# Side-chain swaps in a minibinder against a NifU domain protein

The target is NIF system FeS cluster assembly NifU C-terminal domain-containing protein.

Target sequence: MVDEQLILASVGPVQAILDAHDGVVNVVDTTDGIIMISLEGGCTGCSSTPMTAMQIYYSLMKLEDVNDVVFVNGELPAYMRAFIDEKLGQ

Starting binder sequence: SEEKEFLKEQLEDFKEFAKQVKEEGNESAFDIFEFMKDFFEEQIKRIGDEELREEFERIVKEVQ

Modelled complex:
Amino acid sequence: MVDEQLILASVGPVQAILDAHDGVVNVVDTTDGIIMISLEGGCTGCSSTPMTAMQIYYSLMKLEDVNDVVFVNGELPAYMRAFIDEKLGQ
Amino acid sequence: SEEKEFLKEQLEDFKEFAKQVKEEGNESAFDIFEFMKDFFEEQIKRIGDEELREEFERIVKEVQ
């Protein structure tokens, strides 16, 4: 089971942007290394949400025990996910 | 265009993040910054917009 505290530490740099918008990163589930993320709070649907989701996806997908990252409300656009997947290659 | 305006708004958020990285960034923050830099570089090249390119370059220089 992936440690939730390690996940939150890995997204620490992103939290500063979320704090400016009163946003919160919640780890909803980590079963089988599939990390389900809910972005909650202040600026739901604002232009910064996709960038935040992209940063979180990048940061967590680099962790060895993480198999996938899923955003509950679909905050990560498909083209951004595709870019990150290609950059990580592997 | 709608794509340009969306990217322009994202670039404003990147500018604020870059400022925080310069002031209090650690190794993890710089890693995310470099990743974001690669993302914007590719999107701006695809669109070919000079205004966005110039702003992107200013943001990157400010961190250096």

Every structure here is predicted, and every outcome comes from scoring a modelled interface rather than from measurement.

## Trial 1: E9M/F35W/F39K

How does the starting binder fare with E9M/F35W/F39K?

Prediction: It is far inferior by the score. Originally, E9 touches target S47, while F35 and F39 meet a largely hydrophobic surface including target M54 and F83. The variant cannot be placed reliably. A charged lysine on that surface is a plausible cause, but the swaps are not tested separately.

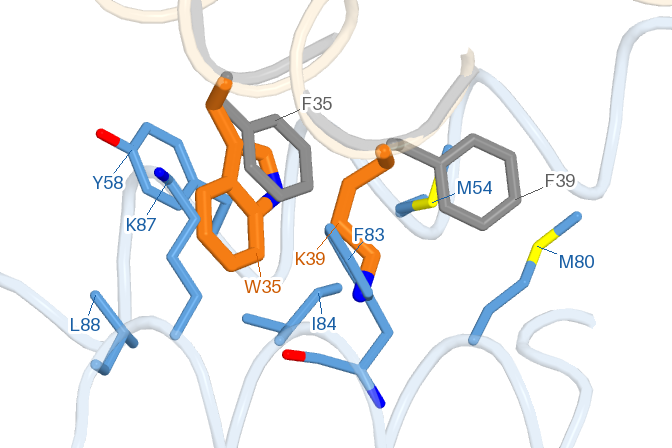
F35W/F39K overlaid on the earlier pose near target M54, Y58 and F83, with old side chains gray, new ones orange and target residues blue. Only one of the repeated predictions is pictured each time, with dashes for its possible hydrogen bonds; the discussion ignores those that don't recur across predictions.

## Trial 2: E42I

What does E42I do in the binder's second helix?

Prediction: The score is essentially unchanged. Glutamate and isoleucine both rest against target F83, suggesting that this contact does not depend on charge. The starting design remains the baseline.

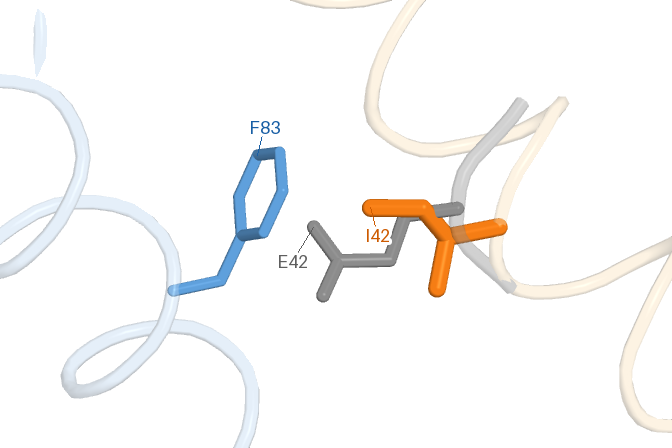
E42I beside target F83.

## Trial 3: D13T

Does D13T, in the binder's first helix, matter?

Prediction: The effect is neutral. D13 touches target S48 and M51 and hydrogen-bonds to the S48 backbone. Threonine makes no consistent contact and the pose shifts, so that bond appears dispensable. The baseline keeps D13.

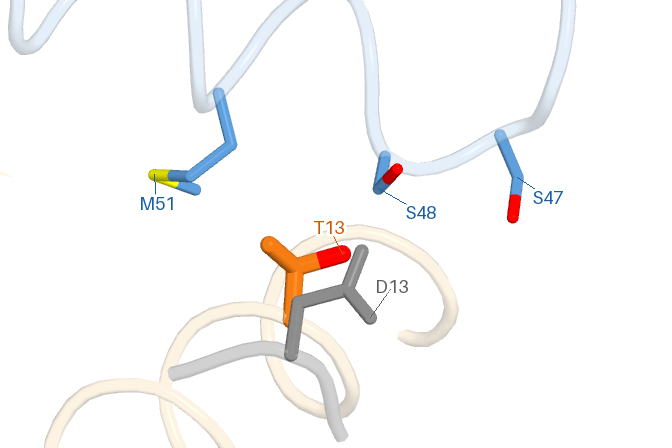
D13T near target S47, S48 and M51.

## Trial 4: F39D

What follows from F39D in the binder?

Prediction: The swap is predicted to diminish binding sharply. F39 nestles against target M54, Y79, M80 and F83, whereas the aspartate variant has no dependable pose. A short, charged side chain probably cannot cover these nonpolar groups and is costly to bury. F39 stays.

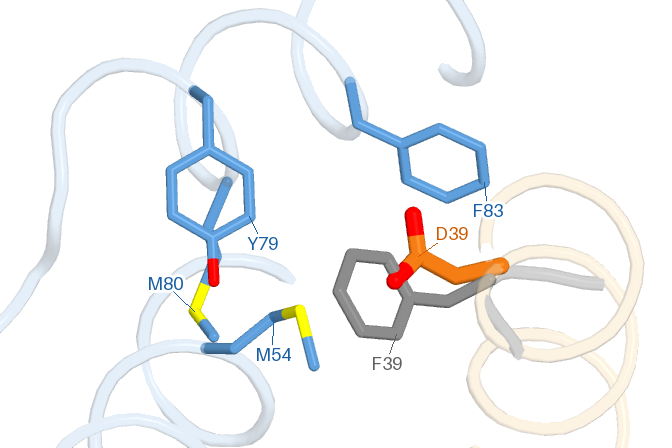
F39D overlaid on the earlier pose, with target M54, Y79, M80 and F83.

## Trial 5: E9Q

How does the binder respond when E9Q removes a charge?

Prediction: It ties with the baseline. Glutamine lies against target S47 just as glutamate does, consistent with a neutral serine having little need for a charged partner. The swap is not kept.

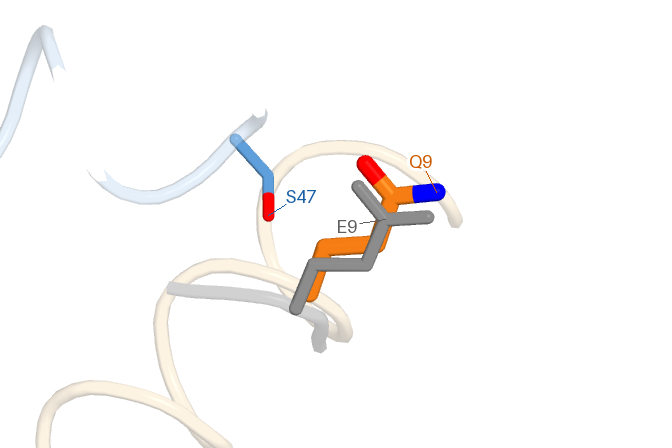
E9Q beside target S47.

## Trial 6: F39L

What happens with F39L, which keeps this binder position hydrophobic?

Prediction: The predicted effect is strongly negative. Without the ring against target M54, Y79, M80 and F83, the binder's placement becomes uncertain. Hydrophobicity alone seems insufficient, and the baseline stands.

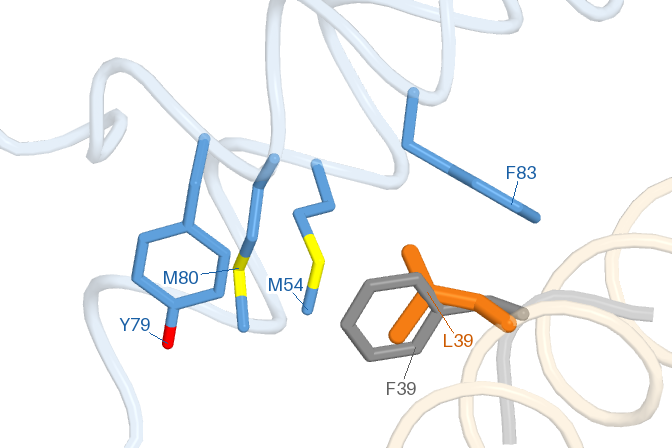
F39L with target M54, Y79, M80 and F83.

## Trial 7: F39V

How does the smaller binder side chain of F39V compare?

Prediction: Valine is far inferior by the score, and no trustworthy pose emerges. It is probably too short to span the target methionines and aromatic rings that phenylalanine reaches. F39 is retained.

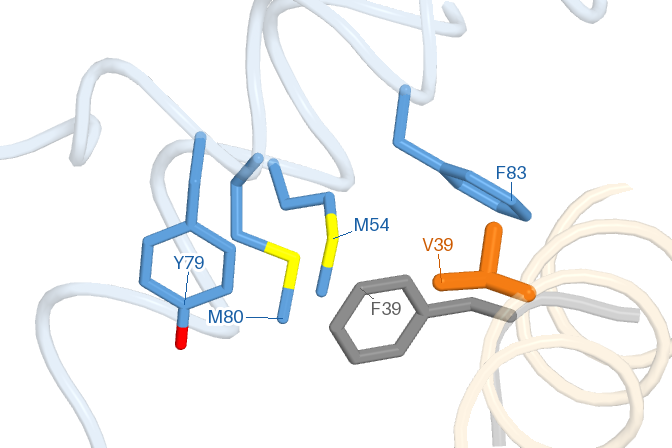
F39V near target M54, Y79, M80 and F83.

## Trial 8: F39I

What about F39I at the same binder position?

Prediction: This swap is predicted to diminish binding greatly and is dropped. The model again cannot settle on a pose. A branched aliphatic group may lack the broad, flat face that phenylalanine offers the patch around target Y79 and F83.

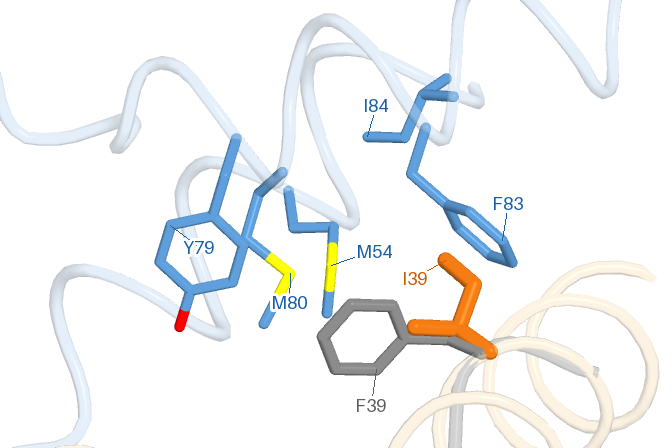
F39I with target M54, Y79, M80, F83 and I84.

## Trial 9: F35V

What does F35V do, one turn earlier on the binder's helix?

Prediction: The variant is superior by the score and becomes the baseline. F35 contacts target M54, Y58, F83, I84 and K87, while valine keeps only Y58. Lost contacts do not explain a gain, though the bulky ring may have crowded this part of the interface.

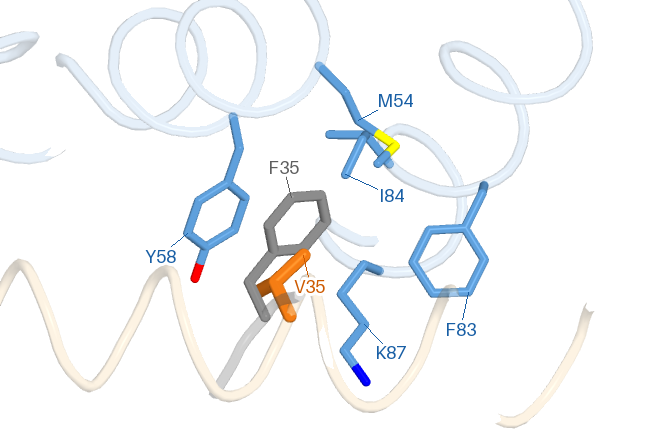
F35V with target M54, Y58, F83, I84 and K87.

## Trial 10: Q10Y/D31W/V35L

How does Q10Y/D31W/V35L affect the binder that now carries V35?

Prediction: The predicted effect is strongly negative, so the baseline holds. Q10 only grazes the target, whereas Y10 leans on target P50, M51 and M80. L35 reaches beyond target Y58 to I84 and K87. W31 still touches target Y58 but loses the aspartate's hydrogen bond to it and the salt bridge to target K62. Lost polar pairing or excess bulk could be responsible, and no swap is isolated.

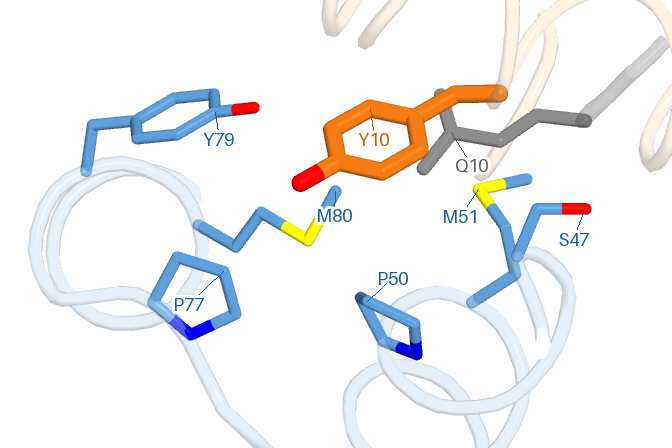
Q10Y near target S47, P50, M51 and M80.

## Trial 11: N26T

Does N26T in the binder's loop change anything?

Prediction: The score stays about level. Neither residue holds a lasting contact with the target, which probably explains the tie, although binder F17 gains contact with target Q55. N26 stays.

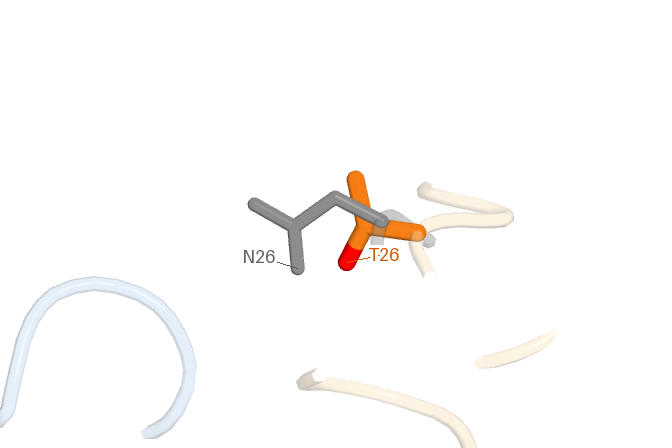
N26T, with no target residue close enough to draw.

## Trial 12: F6S/F17M/F39W

What results from exchanging aromatic binder residues through F6S/F17M/F39W?

Prediction: The net effect is neutral, and the baseline is unchanged. S6 mostly loses the contact F6 has with target S47, and M17 meets target Q55 where F17 meets I17. W39 keeps target M54, M80 and F83, though not Y79. Another large aromatic ring thus seems tolerable there, but gains and losses among the swaps may cancel.

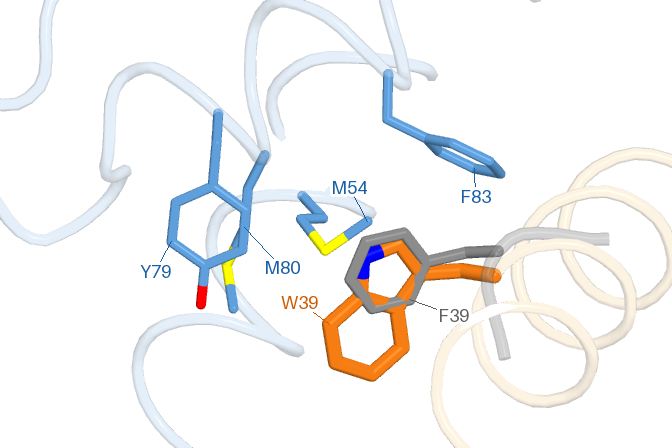
F39W with target M54, Y79, M80 and F83.

## Trial 13: D13S/S28N/D38E

How do the polar binder swaps D13S/S28N/D38E fare?

Prediction: Together they are predicted to boost binding, and all enter the baseline. S13 still touches target S48 and M51, without the aspartate's hydrogen bond. Where S28 only brushes target P13, N28 hydrogen-bonds to the backbone of target S10. E38 preserves the salt bridge to target K87. Binder F6 also gains target Y79 and M80. The new bond and packing may both help, but no single swap can be credited.

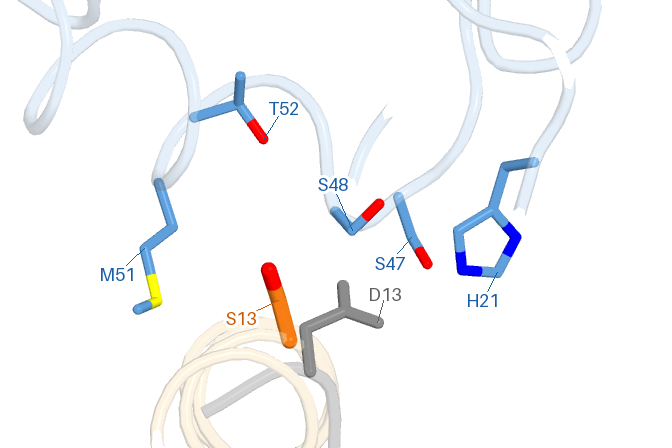
D13S near target H21, S48 and M51.

## Trial 14: F6W/E9I/F17S

What does F6W/E9I/F17S do along the binder's first helix?

Prediction: The variant is inferior by the score and is set aside. W6 retains target P50, Y79 and M80, and I9 adds target S48 to S47. However, S17 largely gives up the packing of F17 against target P13 and I17, and binder Q20 and A29 lose their contacts there too. Uncovering this hydrophobic patch is a likely cause, though the other swaps may contribute.

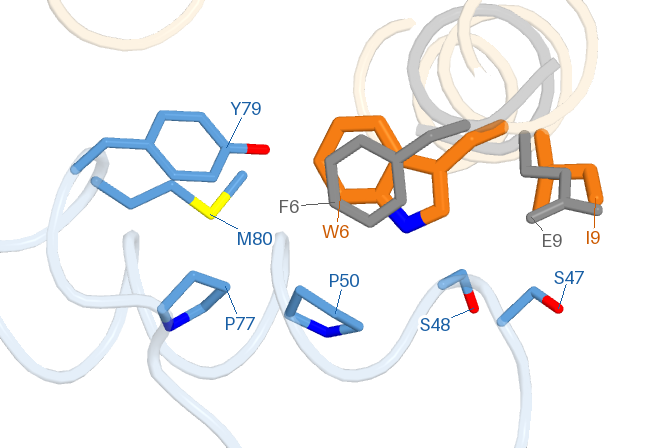
F6W/E9I with target S47, S48, P50, Y79 and M80.

## Trial 15: F39H

How does the binder fare with the imidazole ring of F39H?

Prediction: The predicted effect is large and negative. The fit against target M54, Y79, M80 and F83 gives way to an unresolved pose. Histidine is aromatic but presumably too small or polar for this patch. The baseline keeps F39.

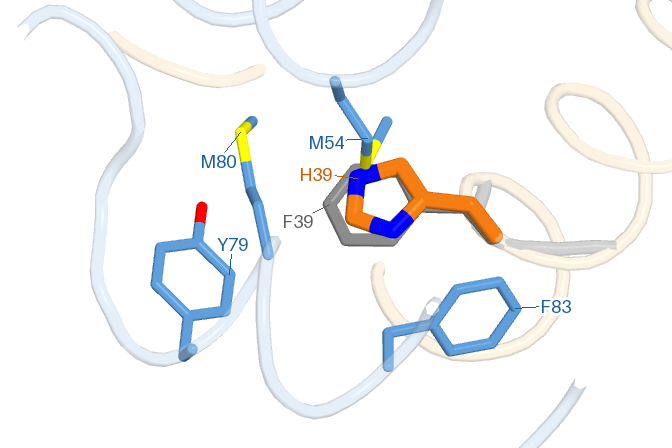
F39H overlaid on the earlier pose beside target M54, Y79, M80 and F83.

## Trial 16: M36S

What happens when M36S puts a small polar residue in the binder's second helix?

Prediction: The swap is predicted to boost binding greatly and joins the baseline. M36 presses against target M54 and Q55, whereas serine hydrogen-bonds to Q55. Binder Q20 also gains hydrogen bonds to the backbone of target P13 and I17. The hydroxyl suits a glutamine partner, and shedding bulk may let the helices seat more closely.

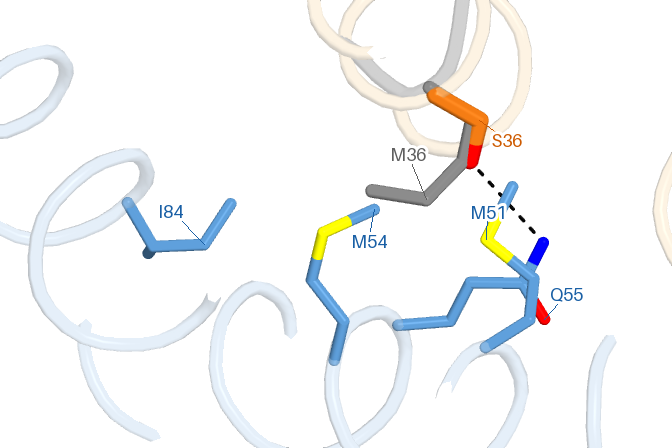
M36S with target M51, M54, Q55 and I84.

## Trial 17: Q10H

How does Q10H affect the binder?

Prediction: Histidine is far inferior by the score. In the baseline, Q10 hydrogen-bonds to the backbone of target S47 and M51. H10 keeps the S47 bond and still touches target P50 and M51, but loses the M51 bond. A rigid ring may be unable to bridge these sites as the flexible amide does. Q10 stays.

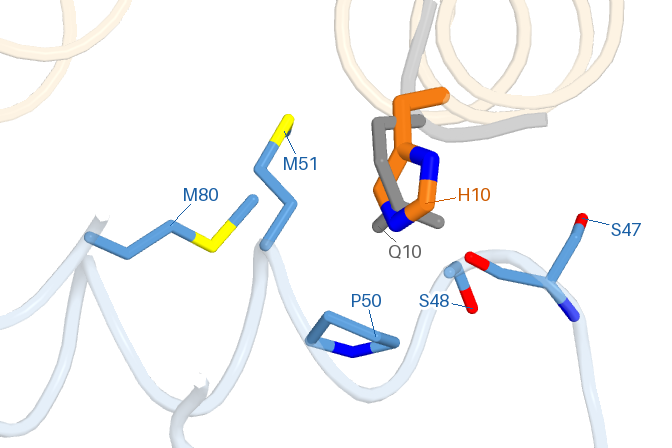
Q10H near target S47, S48, P50 and M51.

## Trial 18: N26T

What does the binder loop swap N26T do on the current baseline?

Prediction: There is no appreciable change, and it is not adopted. N26 skims target P13, while threonine has no stable contact. Elsewhere, binder F17 trades target I17 for V14, among other shifts that appear to balance.

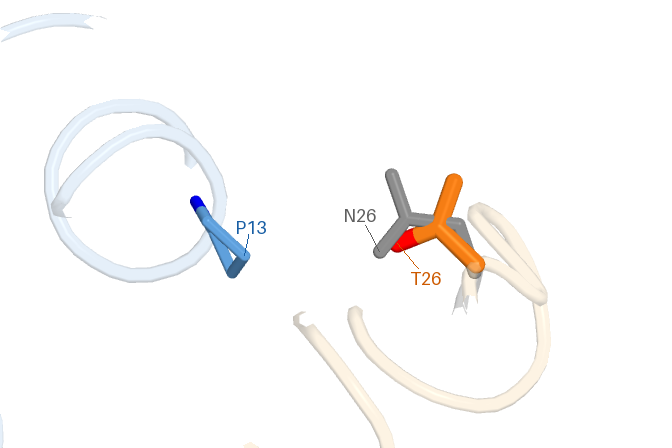
N26T beside target P13.

## Trial 19: F40S

What follows when F40S removes a ring from the binder?

Prediction: The variant is comparable by the score, so the baseline stands. F40 rests on target M51, which serine scarcely reaches. This contact appears much less important than those of the neighbouring binder residue F39.

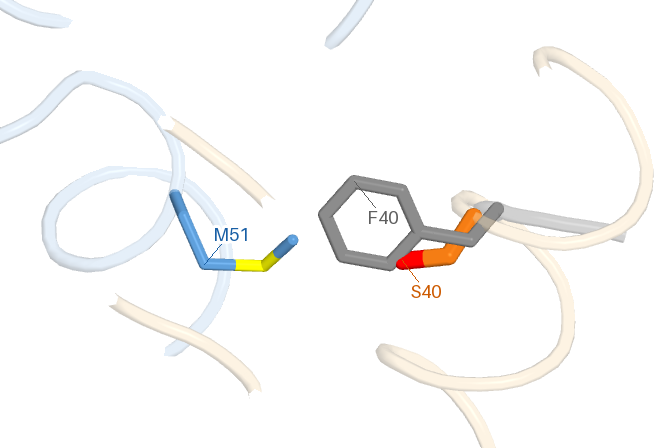
F40S beside target M51.

## The final design: D13S/S28N/F35V/M36S/D38E

The best design comes from trial 16. It is far superior to the start by the score, and its interface is confidently predicted.

Final binder sequence: SEEKEFLKEQLESFKEFAKQVKEEGNENAFDIFEVSKEFFEEQIKRIGDEELREEFERIVKEVQ

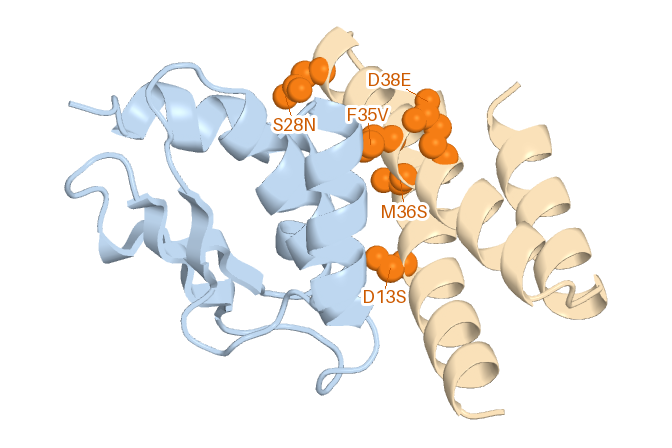
The final complex, with the target pale blue, the binder pale orange and side chains that differ from the start as orange spheres.

## What this target wants from a binder

The predictions favor a large, nonpolar aromatic ring at binder position 39, against target M54, Y79, M80 and F83. Phenylalanine is best supported, with tryptophan tolerated in one combination. Nearby they favor smaller residues: valine at 35 against target Y58, and serine at 36 bonding to target Q55.

They also favor binder Q10, whose amide bridges the target backbone at S47 and M51. Evidence from combined swaps more tentatively supports binder F17 on target P13 and I17, binder N28 at the target S10 backbone, and binder D31 and E38 opposite target K62 and K87 respectively.

Binder positions 9, 13, 26, 40 and 42 tolerate the single swaps tried. The changes to avoid, by these predictions, are aliphatic, charged or histidine side chains at 39, histidine at 10, and a return to the bulky starting residues at 35 and 36.